Designing a nanobody against a Corynebacterium glutaredoxin

A surface where β-strands meet helices poses a mixed chemical problem: a binder has to cover nonpolar side chains while finding partners for the backbone groups and charges that it shields from water. Glutaredoxin from Corynebacterium, a small thiol redox protein, presented such a site to a nanobody (VHH). All structures and binding effects described here were computed, and none were measured.

Target sequence: MKTVELMVRATCGSCERVAGQIAPVVKRHDARLVLVDVDGDEDLAAEYGDRVPVVVIDGDEFACWEVDNDDLEAELSN

Starting nanobody: QLQLVESGGGLVQAGGSLRLSCTASGRLDYVGWFRQGPGKEREFVASIYWRIDYTYYADSVKGRFTISRDNAKNTLYLQMNSLKSEDTAVYYCAKFRLNAPPSELDSESGVDVWGKGTRVTVSS

Computed backbone of the complex, before any changes:
């Protein structure tokens, strides 16, 4: 089972929209979606804070700002 | 202060079904259900990201239990089907703290508000 982490901030308006966009794809592939507030960790804030939302799949960055659901579908089908 | 009130517990025969409810006095973001069986530690059952309706389940209940929510009633549900004796436990509604790290999103260490629990007994 893959873990899809979405790096977010409380002040990020698009983060909830992207979370809602990818959630059906993640659920369909029996993967886990986790929302990670980057402001809870100094290293995450430094790595991702200026680029949220960022999709990370099993530790590897997949996309930032916007996500193509067809690309996500293909990635989770591997 | 956020309040969580569970209901719907009771005695049910193995193979049967039961629906638990949890009514909240305030806004919910990431919430779920835990349970504590006799002589066991409290364990994660299921969770939901409220606003995006994304659900996650412990392996032991996947396919048998369904977590859901009714936004108008500010109420969380747990539909439990195909019940087994090992599902006997006190079930707790739980609200996770907003900045819980990923490792705590299926652990009681990530929870900041607990309900007082509702007892489910599954008989053979």

Numbering runs sequentially along each chain and follows no antibody scheme. Each step made replacements in the reference, the best design so far, which at first was the starting nanobody.

1. Y30L replaced a binder tyrosine that only grazed target Arg32. The variant was predicted to bind about as well as the reference and was not kept. Leu30 had no lasting target contact, although binder Asn99 now met target Val36 and binder Pro102 met target Thr3. The ring apparently contributed little in this setting.

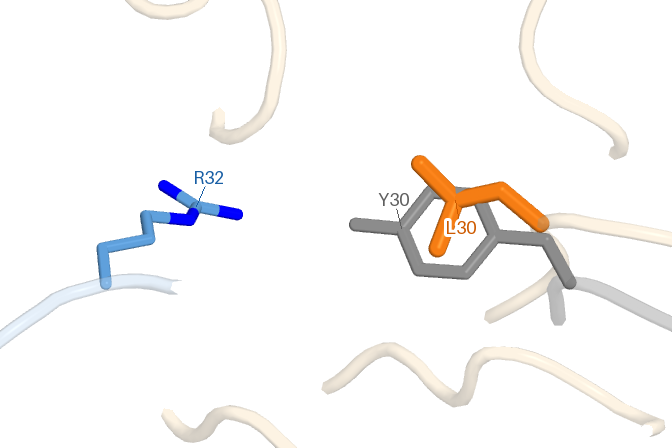
Y30L near target Arg32, with the old side chain gray, the new one orange and target residues blue. Throughout, dashed lines are the polar contacts of just the one model drawn; the text counts only contacts that most of the models share.

2. Y49N+Y56T replaced two binder tyrosines. Tyr49 had lain against target Leu35 and hydrogen-bonded to its backbone, while Tyr56 had covered target Met1 and Arg32. According to the structural model, the pair greatly decreased binding, and it was dropped. No reliable pose emerged. Lost aromatic surface was a plausible cause, but the two effects could not be separated.

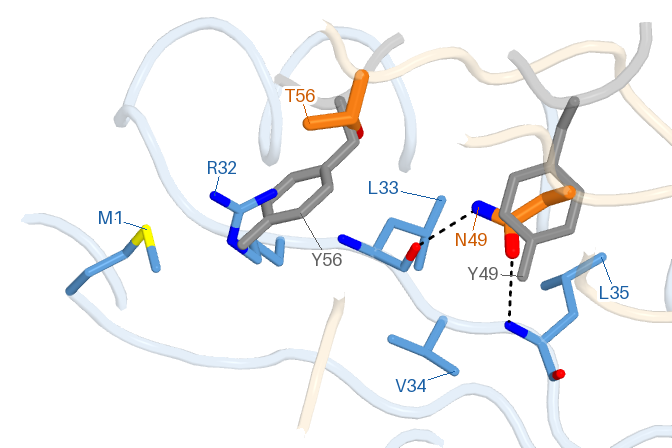
Y49N+Y56T with target Met1 and Arg32 through Leu35.

3. Y49F removed only the hydroxyl from the binder tyrosine that bonded to the backbone of target Leu35. This variant fell far short of the reference in predicted binding and was discarded. It could not be placed on the target with confidence, suggesting that the ring was insufficient without its hydrogen-bonding group.

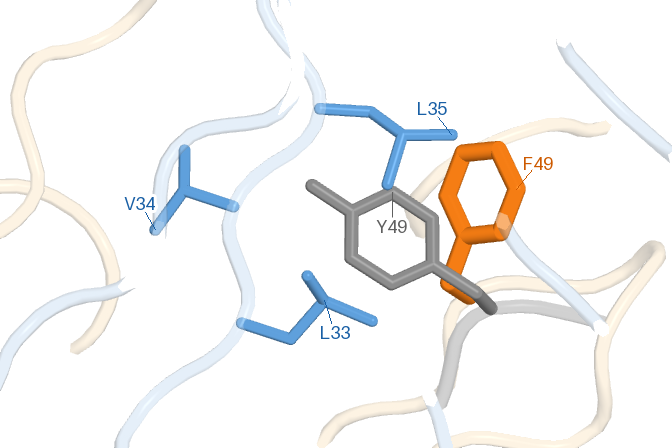
Y49F with target Leu33, Val34 and Leu35.

4. R51S+N99D replaced binder Arg51, which had packed against target Glu16 in a salt bridge, and binder Asn99, which had touched target Asp37. The variant was expected to bind more avidly and became the reference. Ser51 hydrogen-bonded to Glu16, and Asp99 rested against target Gly40. Binder Leu98 gained a backbone-to-backbone hydrogen bond with Asp37, and binder Pro102 reached target Thr3 and Glu5. These contacts may have outweighed the lost salt bridge, though neither replacement could be credited alone.

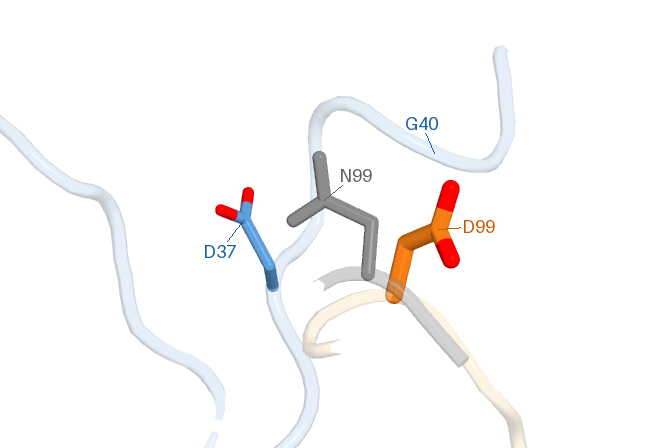
N99D with target Asp37 and Gly40.

5. I52L+P102I altered two nonpolar binder residues: Ile52 had sat on target Ala19 and Gly20, and Pro102 on target Thr3, Glu5 and Val34. In the model, the pair sharply decreased binding and was not kept. There was no dependable pose. Leucine's different branching may have fitted the helix poorly, or losing proline may have loosened the binder loop.

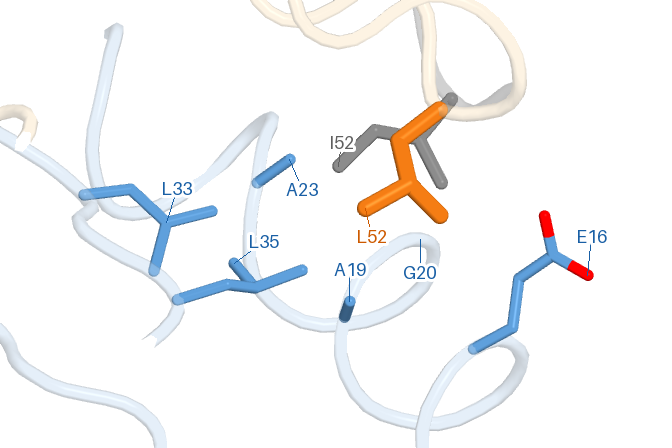
I52L laid onto the earlier design's pose, near target Ala19, Gly20 and Ala23.

6. D99N+G110A restored asparagine where binder Asp99 had touched target Gly40, and added a methyl group at binder Gly110, which had no stable target contact. This binder outperformed the reference in predicted binding and took its place. Asn99 lay against target Val36 and Asp37 and bonded to the latter's backbone, while Ala110 stayed out of contact. Binder Tyr30 gained a hydrogen bond to target Arg32, but three binder-to-target links disappeared: Tyr54 to Ala31, Lys62 to Asp30, and Leu98 to Asp37. Removing a negative charge near Asp37 or stiffening the loop might have helped.

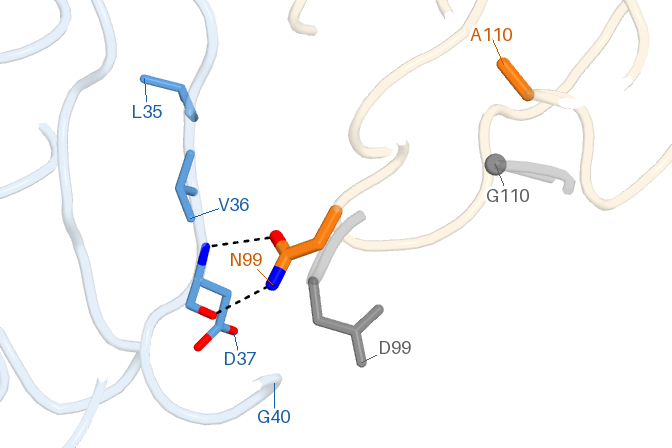
D99N+G110A with target Leu35, Val36, Asp37 and Gly40.

7. S47Y put a large ring where binder Ser47 had just brushed target Arg32. The variant was predicted to bind far less avidly and was set aside. Tyr47 bonded to the backbone of target Leu33, and binder Lys62 regained its salt bridge. However, binder Tyr30 lost its bond to Arg32, binder Tyr54 left target Lys27, and binder Asn99 moved its hydrogen bond from target Asp37 to Gly40. The added bulk probably disturbed the surrounding fit.

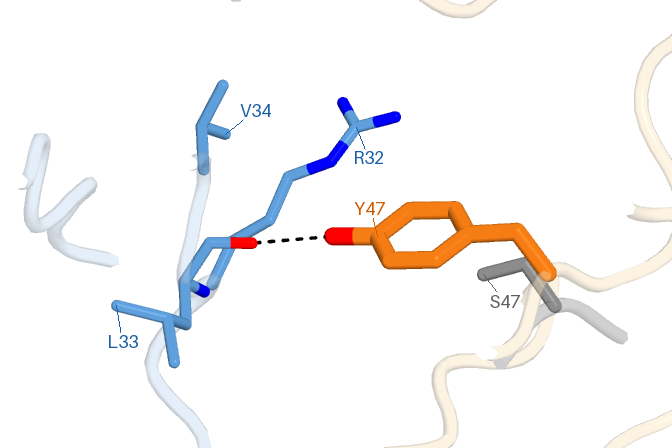
S47Y with target Arg32, Leu33 and Val34.

8. F96M exchanged a binder ring with no persistent target contact for a flexible side chain. According to the structural model, it increased binding, and the variant became the reference. Met96 made no steady contact either. Binder Leu98 recovered its backbone bond with target Asp37, and binder Ser51 and Asn99 settled against target Glu16 and Gly40, respectively. The hydrogen bonds from binder Tyr30 and Asn99 were lost, as was the contact of binder Pro102 with target Thr3. The benefit was presumably indirect, perhaps through loop positioning.

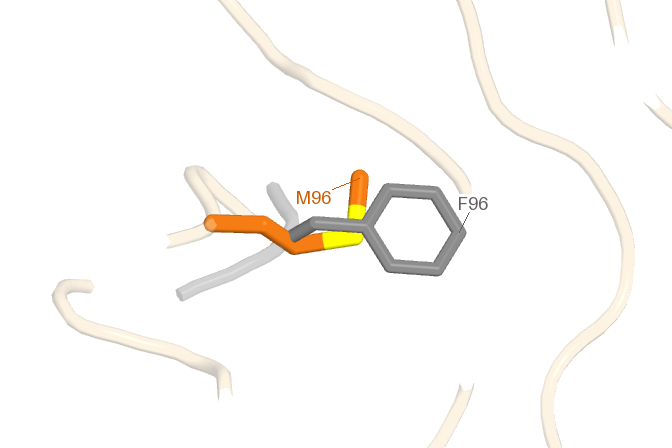
F96M, with no target residue near enough to be drawn.

9. Y49V+D106W replaced binder Tyr49, which now covered target Val34 and Leu35 while keeping its backbone bond, and binder Asp106, the salt-bridge partner of target Arg32. This binder greatly underperformed the reference in predicted binding and was dropped. No trustworthy pose was found, plausibly because neither new side chain could reproduce its predecessor's polar interaction.

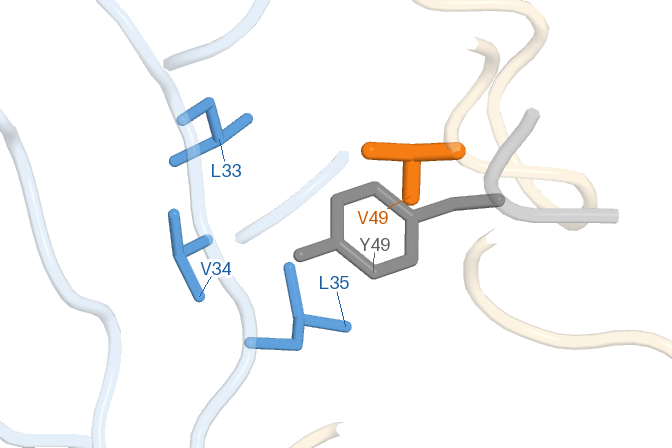
Y49V with target Leu33, Val34 and Leu35.

10. Y49T put a short hydroxyl-bearing side chain where binder Tyr49 had reached target Val34 and Leu35. The variant was expected to bind much less avidly, so the reference stood. Thr49 scarcely reached Leu35. Binder Ser51 lost its bond to target Glu16 and binder Ile52 left target Gly20, although binder Tyr30 and Leu98 gained contacts. A hydroxyl seemed useful here only when held far enough out to meet the target backbone.

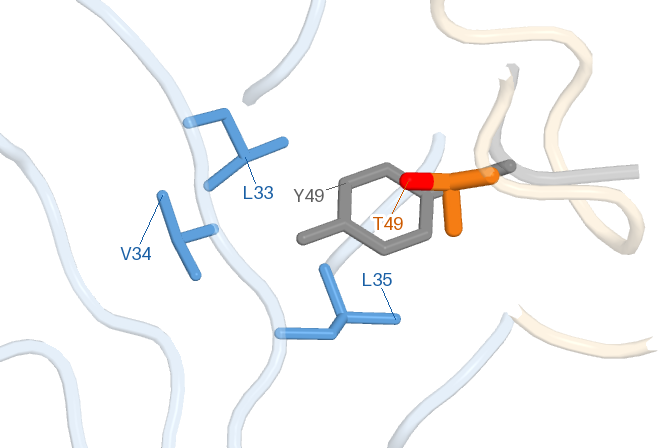
Y49T with target Leu33, Val34 and Leu35.

11. Y49W+D106W placed tryptophans where binder Tyr49 had met target Val34 and Leu35 and binder Asp106 had paired with target Arg32. The pair strongly decreased modelled binding and was discarded. The pose was uncertain. A larger ring probably could not reproduce tyrosine's geometry, but removing the acid at the same time confounded that reading.

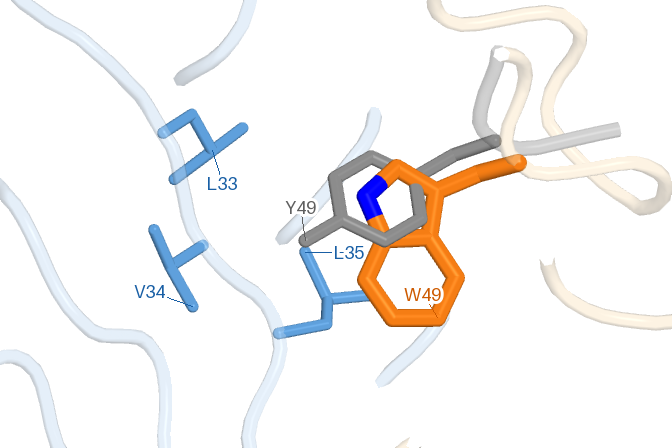
Y49W with target Leu33, Val34 and Leu35.

12. S51K+I52R introduced positive charges where binder Ser51 had bonded to target Glu16 and binder Ile52 had covered target Ala19 and Gly20. This binder was predicted to lag far behind the reference and was not kept. No convincing pose emerged. Despite the nearby glutamate, long charged side chains may have been poorly suited to this small nonpolar patch of helix.

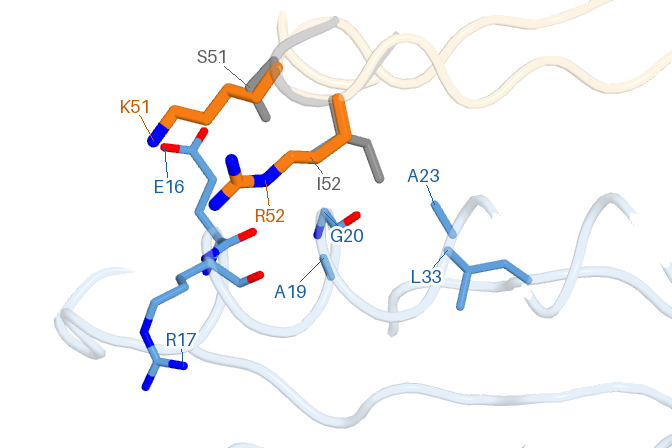
S51K+I52R laid onto the earlier design's pose, near target Glu16, Arg17, Ala19 and Gly20.

13. N99D+S107T changed binder Asn99, which had rested on target Asp37 and Gly40, and binder Ser107, which had no lasting target contact. The variant was predicted to bind about as well as the reference, which stayed unchanged. Asp99 kept both contacts, Thr107 gained none, and binder Tyr54 lost contact with target Lys27. An acid thus appeared tolerable here, a warning against explaining step 6 by charge alone.

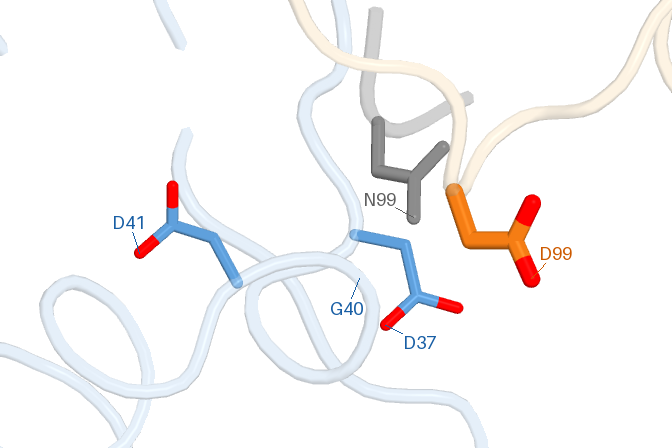
N99D with target Asp37, Gly40 and Asp41.

14. Y49M+D106E replaced the binder tyrosine on target Val34 and Leu35 and lengthened the binder acid paired with target Arg32. According to the structural model, binding decreased greatly, and the pair was dropped. The complex could not be modelled reliably. Since glutamate preserved the charge, the missing tyrosine was the likelier cause, though this step did not isolate it.

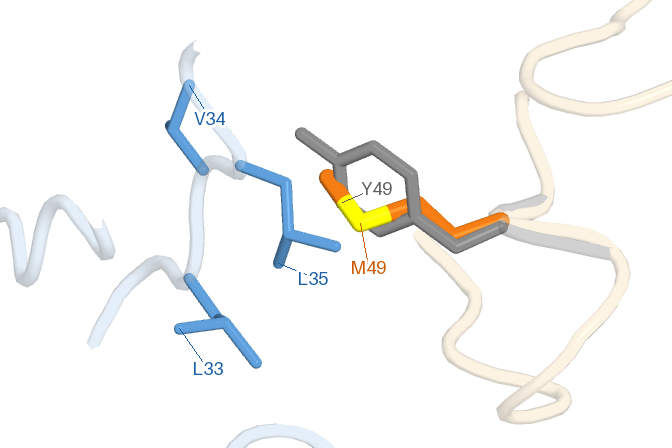
Y49M with target Leu33, Val34 and Leu35.

15. D106Y on its own replaced the binder acid that formed a salt bridge with target Arg32. This binder underperformed the reference in predicted binding and was set aside. Tyr106 lay against Arg32, but that contact apparently did not repay the loss of charge pairing.

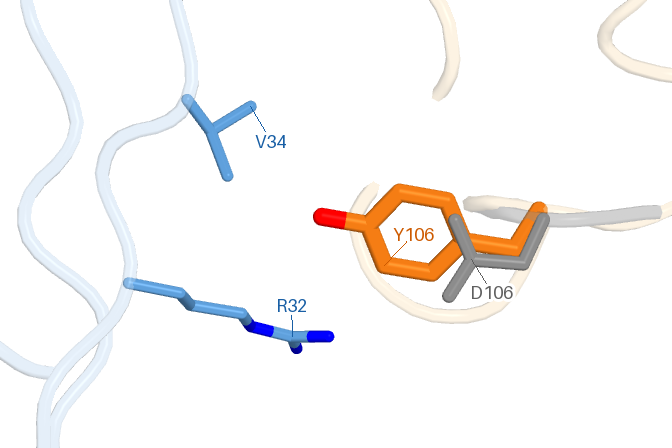
D106Y with target Arg32 and Val34.

16. P102A replaced a binder proline that by now only skimmed target Glu5. The variant was expected to bind about as well as the reference and was not adopted. Ala102 had no stable target contact, suggesting that this position was peripheral.

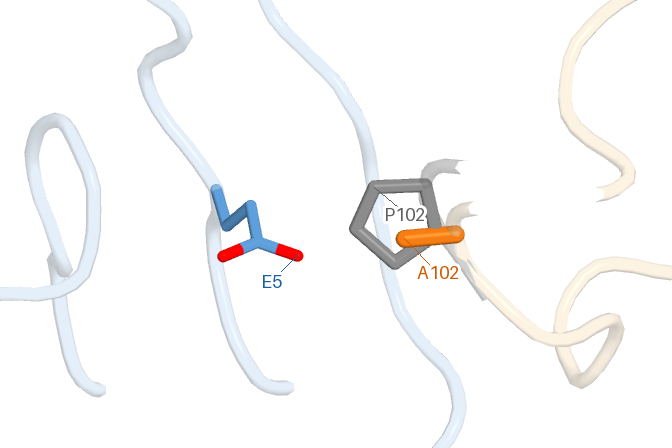
P102A with target Glu5.

The best design was the reference from step 8, carrying R51S+F96M+G110A, with binder position 99 back at its original asparagine. It was predicted to bind far better than the starting nanobody, and its interface was modelled with confidence.

Final nanobody: QLQLVESGGGLVQAGGSLRLSCTASGRLDYVGWFRQGPGKEREFVASIYWSIDYTYYADSVKGRFTISRDNAKNTLYLQMNSLKSEDTAVYYCAKMRLNAPPSELDSESAVDVWGKGTRVTVSS

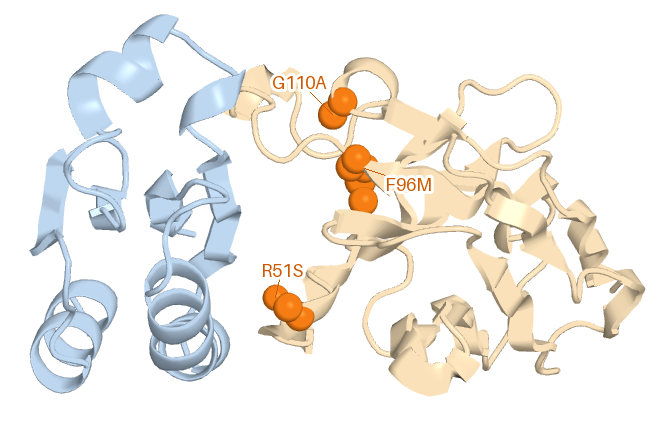
The final complex, with the target pale blue, the binder pale orange and the side chains that differ from the start as orange spheres.

The predictions most clearly favored tyrosine at binder position 49, with its ring on target Val34 and Leu35 and a hydrogen bond to the Leu35 backbone. Every variant lacking it fared far worse, even with phenylalanine. They also favored aspartate at binder position 106, opposite target Arg32.

Along the target helix, the favored design offered a small polar Ser51 to target Glu16 and a branched nonpolar Ile52 to target Ala19 and Gly20. Its aromatic Tyr54 spanned target Ala23, Lys27 and Leu33, and its Thr55 hydrogen-bonded to Lys27. Along the strand, binder Tyr56 and Leu105 covered target Arg32 and Val34, respectively, while the backbone of binder Leu98 paired with target Asp37. Either asparagine or aspartate appeared acceptable at binder position 99, and methionine was preferred to phenylalanine at 96, away from direct contact. In the binder, the predictions disfavored a bulky ring at 47, an aromatic residue at 106, long positive side chains at 51 and 52 together, and the combination I52L+P102I.